Swapping side chains on a minibinder for a VRR-NUC domain-containing protein

The surface covered on this target, a VRR-NUC domain-containing protein, was one face of a helix, the loop leading into it, and a neighbouring pair of strands joined by a turn. A 67-residue helical minibinder lay across it. All structures and binding effects described here were computed, and none was measured.

Target sequence: MTYKTASDLTKMMLEYLDNLGYEVWRNNNLAVKGRSFIGKKGLPDIIGYHKNYGQFIACEIKAIGDRLSVSQMGFLTHLGMCGGTSIVCQQVSDGSINLTIFTDNGQSKISIWHEYEGEFREA

Starting binder: SRARVEEELREVAREFGLDPEEAVGLARAFAAGENLYGFLRRFLRNITPEAFDALAELIEDYLDEPQ

Predicted starting complex, target first:
């Protein structure tokens, strides 16, 4: 497994979630350069919905050494409480990428990236 | 110091009618990283967005303080 930038992780997750049946895109603030705050605090890097059920999905991307802000955690937690799908994709080391998936029953699950298979599997 | 930020957390929690020790507990949960989702989920059920935003700023300060 190789080191990935935040951009690399985002691309990987867009492809992965698309393959799982989600319509997803980057939550892109680039067109609003120069503003101090646009929209809700803690909005995730990837948003979308499940193509069959319309369930909202949000995925935050964290490169090595980056961590969730309190506001990002609040958003993801609240979305999970509402029945949405909240995910954090974190590269934890040079050889390891984890998904933390928040559920509406107050639990989280960790899945580990398996490069050869191109998929996350529960740890 | 973290103790000073904890006292600020209590003061803000009281201003919003929240349990001061729950707010400090949330900050400690963020610092420890254990069972954070479960704790935060319970906390968010009874808090306005304005109150959470105020506490979030102080929790960031808490996390930035040396132990």
């Amino acid at each position: 497994m190789t080191y990935k930038t935040a951009s690399d992780l985002t691309k990987m997750m867009l492809e992965y979630l698309d393959n799982l049946g989600y319509e997803v895109w980057r939550n892109n603030n680039l067109a609003v350069k120069g503003r101090s705050f646009i929209g809700k605090k803690g909005l995730p890097d990837i948003i979308g919905y499940h193509k069959n059920y319309g369930q909202f999905i949000a995925c935050e991307i964290k490169a090595i050494g980056d961590r969730l802000s309190v506001s990002q955690m609040g958003f993801l937690t609240h979305l999970g409480m509402c029945g949405g799908t909240s995910i954090v994709c974190q590269q934890v080391s040079d050889g390891s990428i984890n998904l933390t998936i928040f559920t509406d029953n107050g639990q989280s699950k960790i899945s580990i990236w398996h490069e050869y298979e191109g998929e996350f599997r529960e740890a | 110091s973290r103790a000073r930020v904890e006292e600020e957390l209590r003061e803000v929690a009281r201003e919003f009618g929240l349990d001061p020790e729950e707010a400090v507990g949330l900050a400690r949960a963020f610092a420890a990283g254990e069972n954070l989702y479960g704790f935060l989920r319970r906390f968010l059920r009874n808090i306005t967005p304005e109150a959470f935003d105020a506490l979030a700023e102080l929790i960031e300060d808490y996390l930035d303080e040396p132990q």

The target helix presented Val70, Met73, Gly74, Thr77, His78 and Met81. Arg67 and Ser69 lay in the preceding loop, and Phe102 to Ser108 formed the strands and turn. Each step below made one or more swaps in the binder and was compared with the current lead, the best design up to that point.

Step 1. Leu40→Phe changed a residue in the binder's third helix that rested against target Met73 and Thr77. The variant underperformed badly in silico, and the starting design remained the current lead. No reliable bound arrangement emerged. Phenylalanine is hydrophobic too, but its larger, rigid ring probably could not fit where leucine met the target helix.

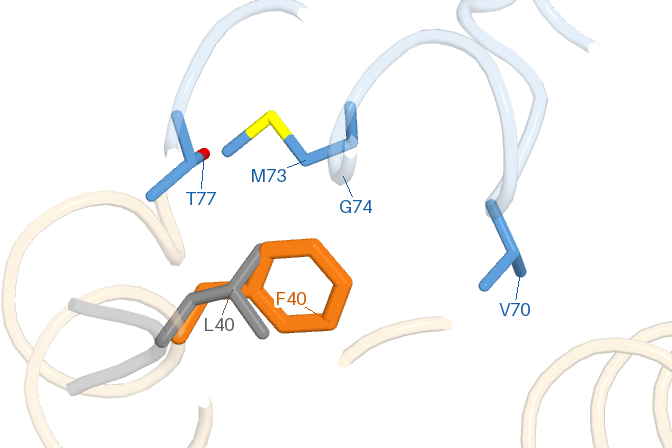
Leu40→Phe beside target Val70, Met73, Gly74 and Thr77, with the old side chain gray, the new one orange and target residues blue. Each close-up shows one of several predicted models, with close polar atoms joined by dashes; the text goes by what most predictions agree on, which may be fewer bonds.

Step 2. Ala56→Ile enlarged a side chain in the fourth helix that sat against target Val70. It was predicted to be severely damaging and was dropped. The model could not place this binder with confidence. Binder Phe30, Phe52 and Ile59 also surrounded that valine, so a branched side chain plausibly crowded the space it needed.

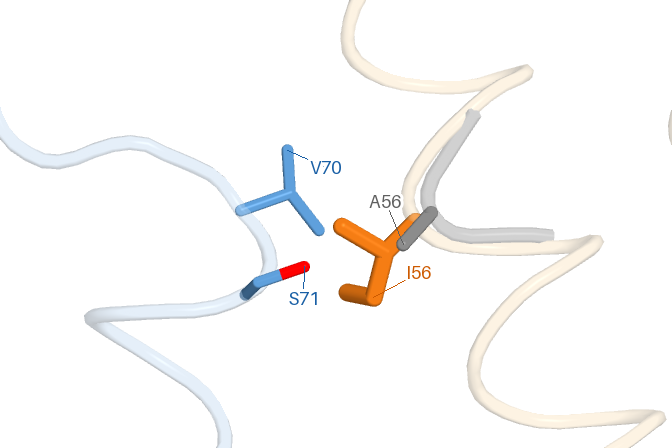
Ala56→Ile, overlaid on the earlier design's pose, with target Val70 and Ser71.

Step 3. Phe30→Val shrank a residue in the second helix whose ring touched target Val70 and Met73. By the model, the variant was far less likely to bind, so the current lead stayed. The docking became uncertain. Valine was probably too short to span those target side chains, and may have left a gap in the binder's own core as well.

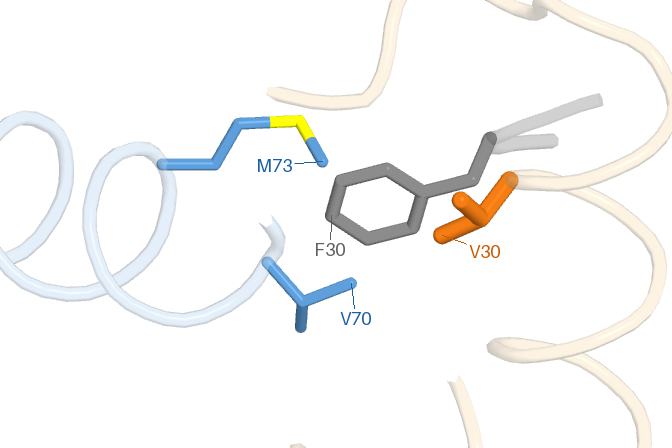
Leaving the backbone aside, Phe30→Val is shown with target Val70 and Met73.

Step 4. Leu44→Asn altered a third-helix residue nestled among target Thr77, His78 and Met81. This variant fell far short of the current lead in silico and was discarded. It had no dependable pose. Asparagine is near leucine in size, which suggests the trouble was a polar amide in a spot suited to hydrocarbon.

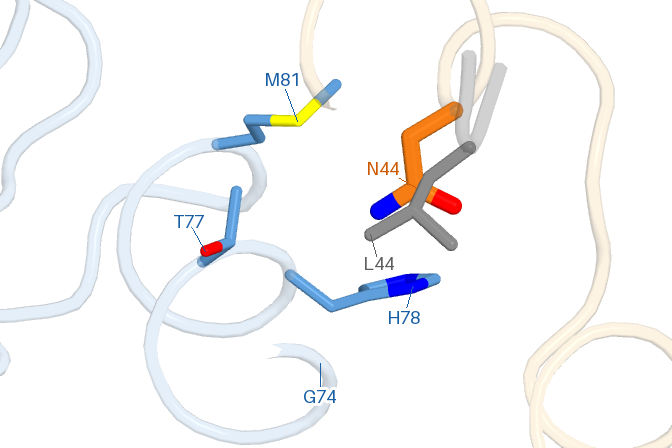
Leu44→Asn with target Gly74, Thr77, His78 and Met81.

Step 5. Pro49→Asp replaced a residue at the start of the fourth helix that had no consistent contact with the target. The swap was predicted to be advantageous, and this design became the current lead. Asp49 only grazed target His78, while binder Tyr37 gained contact with target Met73 and lost it with Gln107. Those shifts did not clearly explain the gain. Aspartate often suits the beginning of a helix, and it may also have favoured the positive charge of nearby target Arg35.

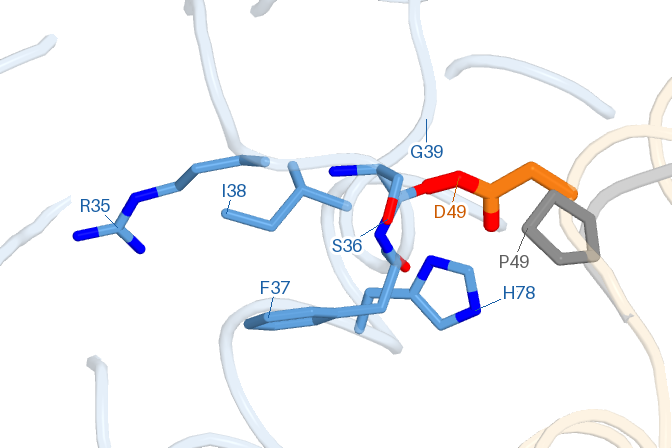
Pro49→Asp with target Arg35, Ser36, Phe37, Ile38, Gly39 and His78.

Step 6. Ile59→Thr put a smaller, more polar residue at a fourth-helix position touching target Val70. It underperformed in silico and was not kept. Thr59 still reached the valine, but binder Tyr37 lost target Met73. Threonine offers less nonpolar surface and so may have covered Val70 less well in this design.

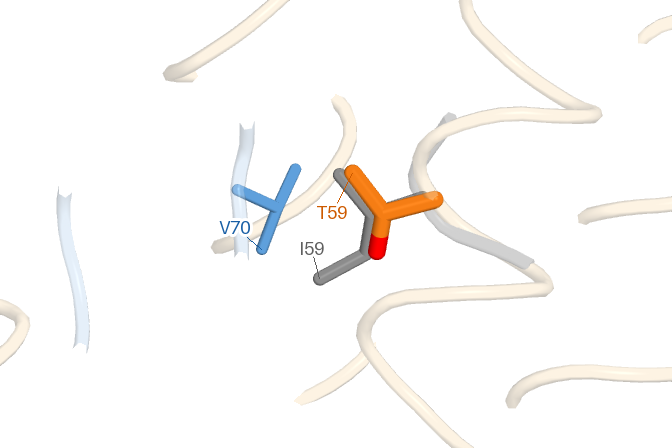
Ile59→Thr with target Val70.

Step 7. Arg41→Asp reversed a charge in the third helix. The arginine had lain along target Thr77, Met81 and Gly106 and hydrogen-bonded to the backbone of Asp104. The model judged the variant much less likely to bind, and Arg41 stayed. Asp41 kept only Met81, and binder Tyr37 lost target Met73. The short side chain apparently could not reach the turn, and its charge may have been unwelcome near target Asp104.

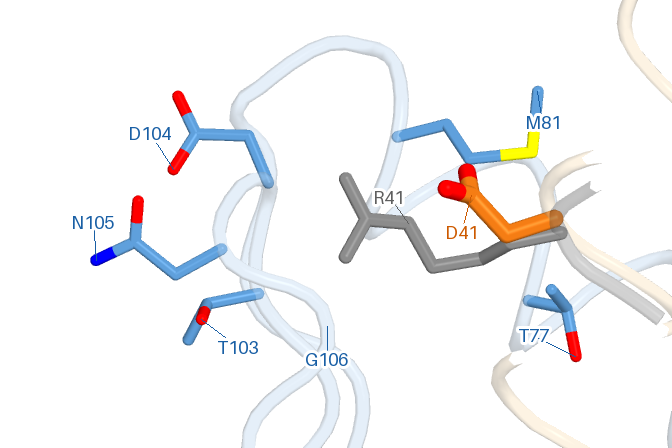
Arg41→Asp with target Thr77, Met81, Thr103, Asp104, Asn105 and Gly106.

Step 8. Tyr37→Asp removed a third-helix ring that touched target Met73, Thr77, Phe102 and Gly106 and hydrogen-bonded to the Thr103 backbone. The swap was predicted to be tolerated, with no real gain, so the current lead kept its tyrosine. Asp37 touched only target Gln107, and binder Arg41 picked up a hydrogen bond to the Thr103 backbone. Binder Phe52 lost target Val70, and binder Asp64 lost its salt bridge to target Arg67. The new hydrogen bond may have compensated in part, but the contacts alone would have suggested a setback. A well-connected residue is not necessarily an indispensable one.

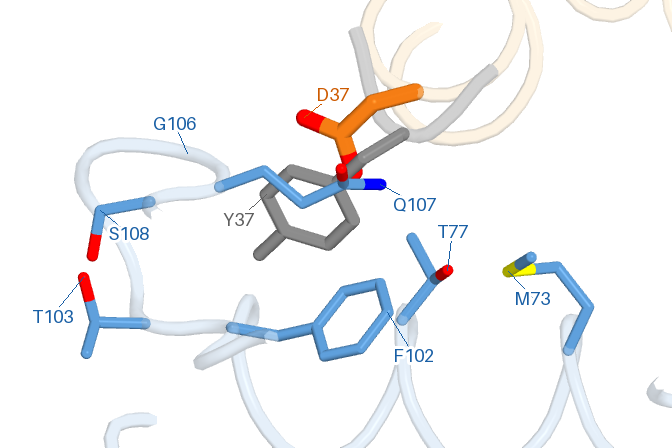
Tyr37→Asp with target Met73, Thr77, Phe102, Thr103, Gly106, Gln107 and Ser108.

Step 9. Leu36→Met exchanged one hydrophobic residue for another in the third helix, where leucine pressed on target Met73. The model rated the variant less likely to bind, and it was set aside. Met36 merely brushed Met73, although binder Glu60 gained contact with target Ser69. Leucine's compact, branched shape probably filled this spot better than a flexible straight chain.

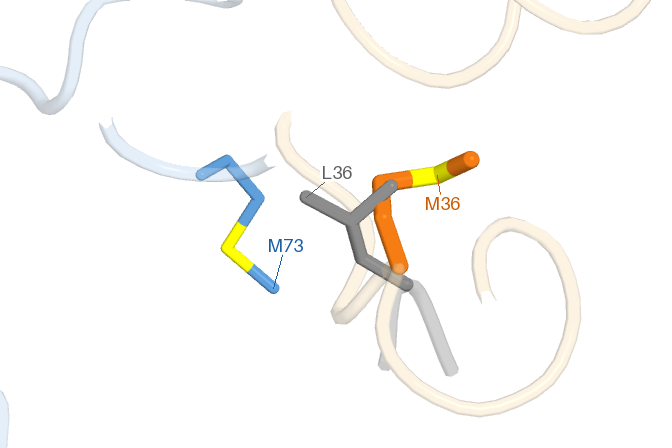
Leu36→Met with target Met73.

Step 10. Phe30→Tyr/Phe52→Tyr/Leu63→Phe changed the second and fourth helices together. Phe30 had touched target Val70 and Met73, Phe52 had touched Val70 and Gly74, and Leu63 had touched Arg67. The combination underperformed in silico, leaving the current lead in place. All of those contacts survived. Tyr30 also lay against target Arg67 and hydrogen-bonded to it and to the Leu68 backbone, while Tyr52 bonded to the Val70 backbone. However, binder Tyr37 lost target Met73, binder Arg41 lost target Thr77, and the salt bridge from binder Asp64 to target Arg67 disappeared. The extra bulk may have shifted the binder, though no single swap could be blamed.

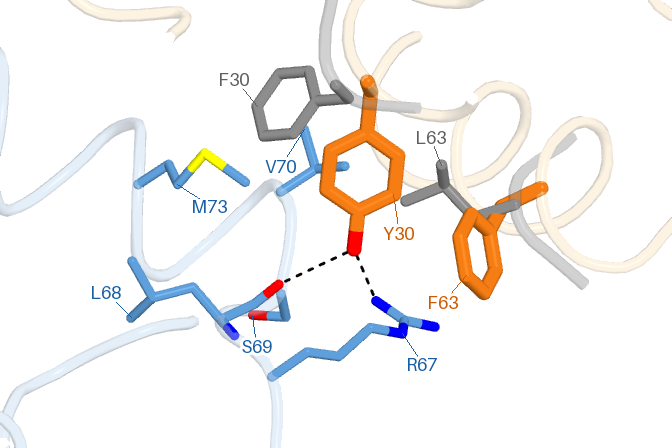
Phe30→Tyr and Leu63→Phe with target Arg67, Leu68, Ser69, Val70 and Met73.

Step 11. Leu44→Glu placed a charge where leucine met target Thr77, His78 and Met81. The predicted damage was large, and the leucine was retained. As with asparagine, the model found no trustworthy complex. Together, these results suggested that the site needed nonpolar packing, and that the nearby histidine could not repay the cost of stripping water from a polar group.

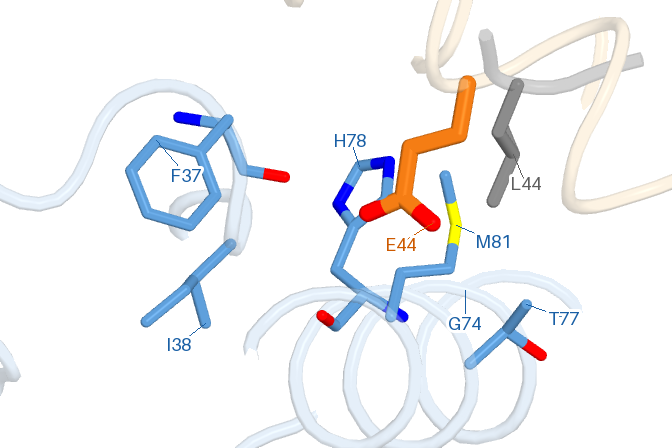
Leu44→Glu, overlaid on the earlier design's pose, with target Phe37, Ile38, Gly74, Thr77, His78 and Met81.

Step 12. Arg41→Phe put a ring in place of the arginine that touched target Thr77, Met81 and Gly106 and bonded to the Asp104 backbone. It outperformed the current lead in silico and took over, carrying Asp49 along. Phe41 gave up the hydrogen bond and Thr77 but lay against target Met81, Asp104, Asn105 and Gly106. Binder Tyr37 also gained packing with target Thr103 and Gln107. A flat ring probably suited both the methionine and the exposed backbone of the turn, bridging them more rigidly than arginine had.

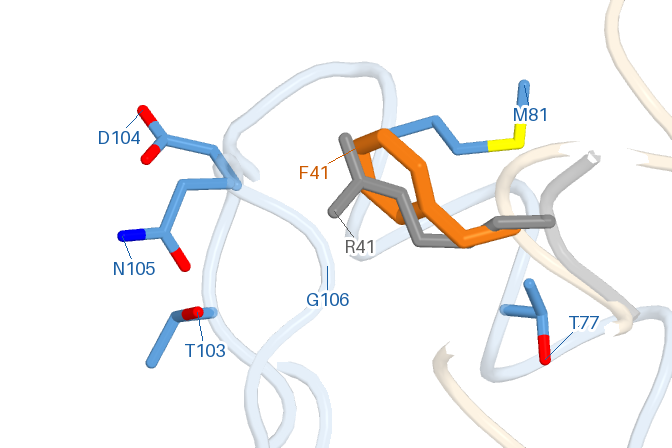
Arg41→Phe with target Thr77, Met81, Thr103, Asp104, Asn105 and Gly106.

Step 13. Phe41→Gln replaced the ring spanning target Met81 and the Asp104 to Gly106 turn with a flexible amide. The variant was far less likely to bind, by the model, and Phe41 stayed. Gln41 touched Met81 alone. As with aspartate, losing the turn seemed the likely cause.

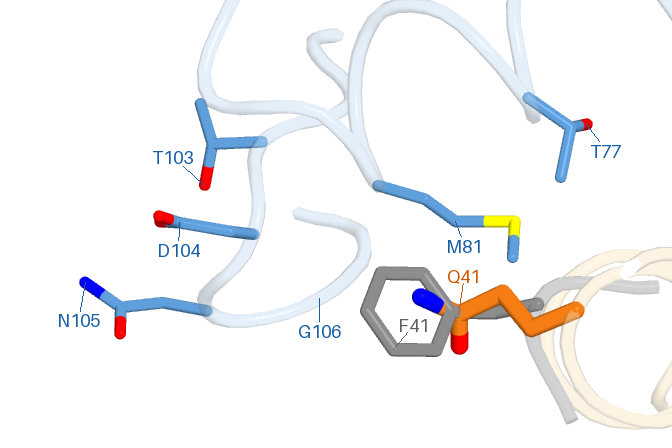
Phe41→Gln with target Thr77, Met81, Thr103, Asp104, Asn105 and Gly106.

Step 14. Asn35→Gly/Ile59→Thr/Asp64→Glu combined a loop swap with changes in the fourth helix. Asn35 had no lasting target contact, Ile59 touched target Val70, and Asp64 only skimmed target Arg67. The set performed about level with the current lead in silico and was not adopted. The new residues made essentially the same contacts as the old. Thr59 had been damaging alone in step 6, so either its companions or the arrival of Phe41 may have offset it. The contacts did not show which.

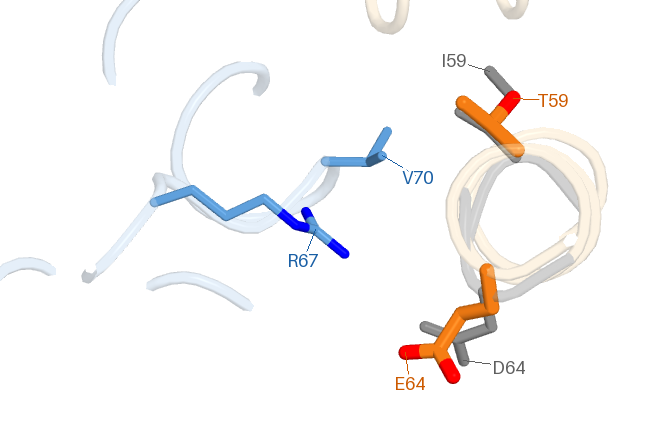
Ile59→Thr and Asp64→Glu with target Arg67 and Val70.

Step 15. Asn35→Gly/Gly38→Ser/Phe43→Tyr altered the third helix and the loop before it. Asn35 and Phe43 made no regular contact with the target, and Gly38 lightly touched target Gly106. The combination was predicted to be advantageous and became the current lead. Ser38 still only grazed Gly106, while Gly35 and Tyr43 stayed clear of the target, so contacts did not account for the gain. The swaps may have helped the binder hold its shape, but none could be credited individually.

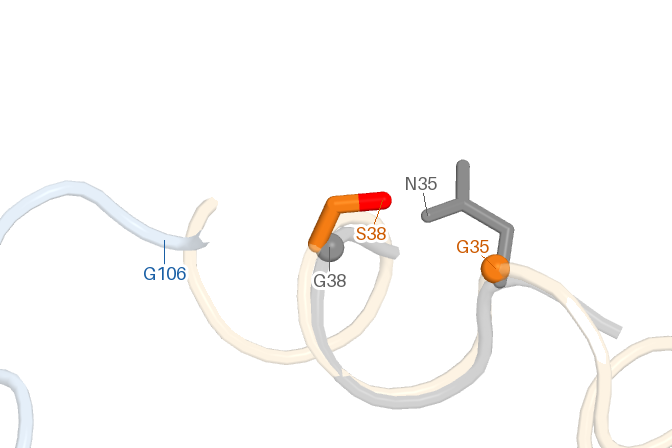
Gly38→Ser and Asn35→Gly with target Gly106.

Step 16. Phe41→Gln was tried on this new background, where the ring still covered target Met81, Asp104, Asn105 and Gly106. It again underperformed by a wide margin in silico and was rejected. Gln41 touched target Thr77 and Met81 but missed the turn. The neighbouring swaps had apparently not made that contact dispensable.

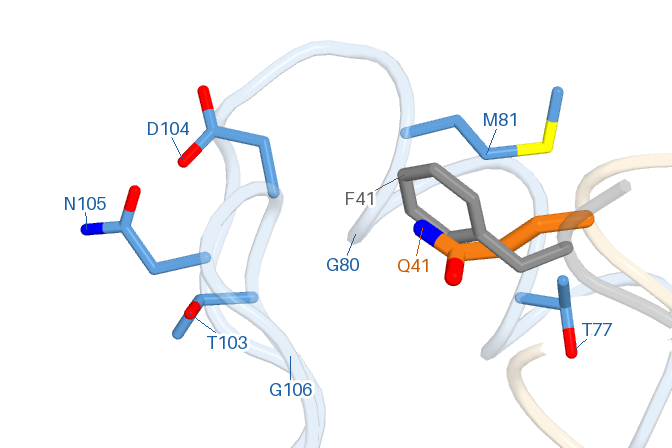
Phe41→Gln with target Thr77, Gly80, Met81, Thr103, Asp104, Asn105 and Gly106.

Step 17. Phe41→Leu substituted an aliphatic side chain for the ring lying on target Met81 and the turn. The model predicted heavy damage, and the current lead was unchanged. Leu41 settled on target Thr77 and Met81, and binder Ser38 gained packing with target Gly106. Hydrophobicity alone was evidently not enough. Arginine and phenylalanine, both long with a flat end, reached the turn, whereas aspartate, glutamine and leucine did not.

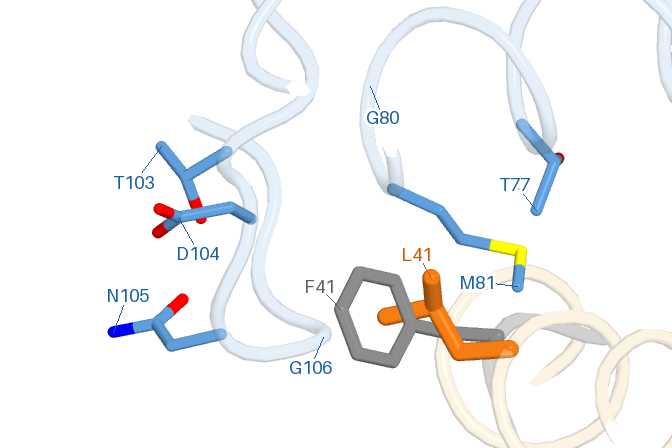
Phe41→Leu with target Thr77, Gly80, Met81, Thr103, Asp104, Asn105 and Gly106.

The best design overall came from step 15 and carried Asn35→Gly/Gly38→Ser/Arg41→Phe/Phe43→Tyr/Pro49→Asp. It far outperformed the starting design in silico, and its interface was modelled with confidence.

Final binder: SRARVEEELREVAREFGLDPEEAVGLARAFAAGEGLYSFLFRYLRNITDEAFDALAELIEDYLDEPQ

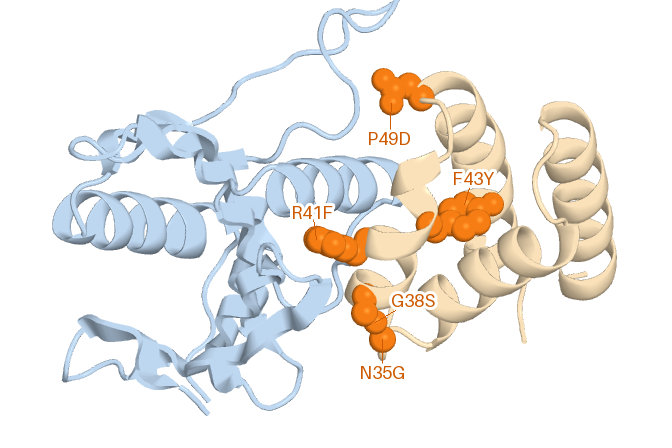
The whole final complex, with the target pale blue, the binder pale orange and the side chains that differ from the start as orange spheres.

For this target, the predictions favoured closely fitted hydrophobic cover along the helix. Binder Phe30, Phe52, a small Ala56 and Ile59 surrounded target Val70. Binder Leu36 and Leu40 met target Met73, and Leu44 supplied nonpolar packing against target Thr77, His78 and Met81. Binder position 41 did best with an aromatic ring joining target Met81 to the Asp104 to Gly106 turn. At the edge, binder Glu60 and Asp64 formed salt bridges with target Arg67, though their value was never isolated. Binder Tyr37 touched the target widely but was replaceable in the design where it was tested. Asp49 and the Gly35/Ser38/Tyr43 set helped with little direct contact.

The predictions argued against extra bulk at binder positions 40 and 56, a small residue at 30, methionine at 36, polar groups at 44, and side chains at 41 that miss the turn. Threonine at 59 was at best tolerated, and added hydrogen bonds were no guarantee of a better design.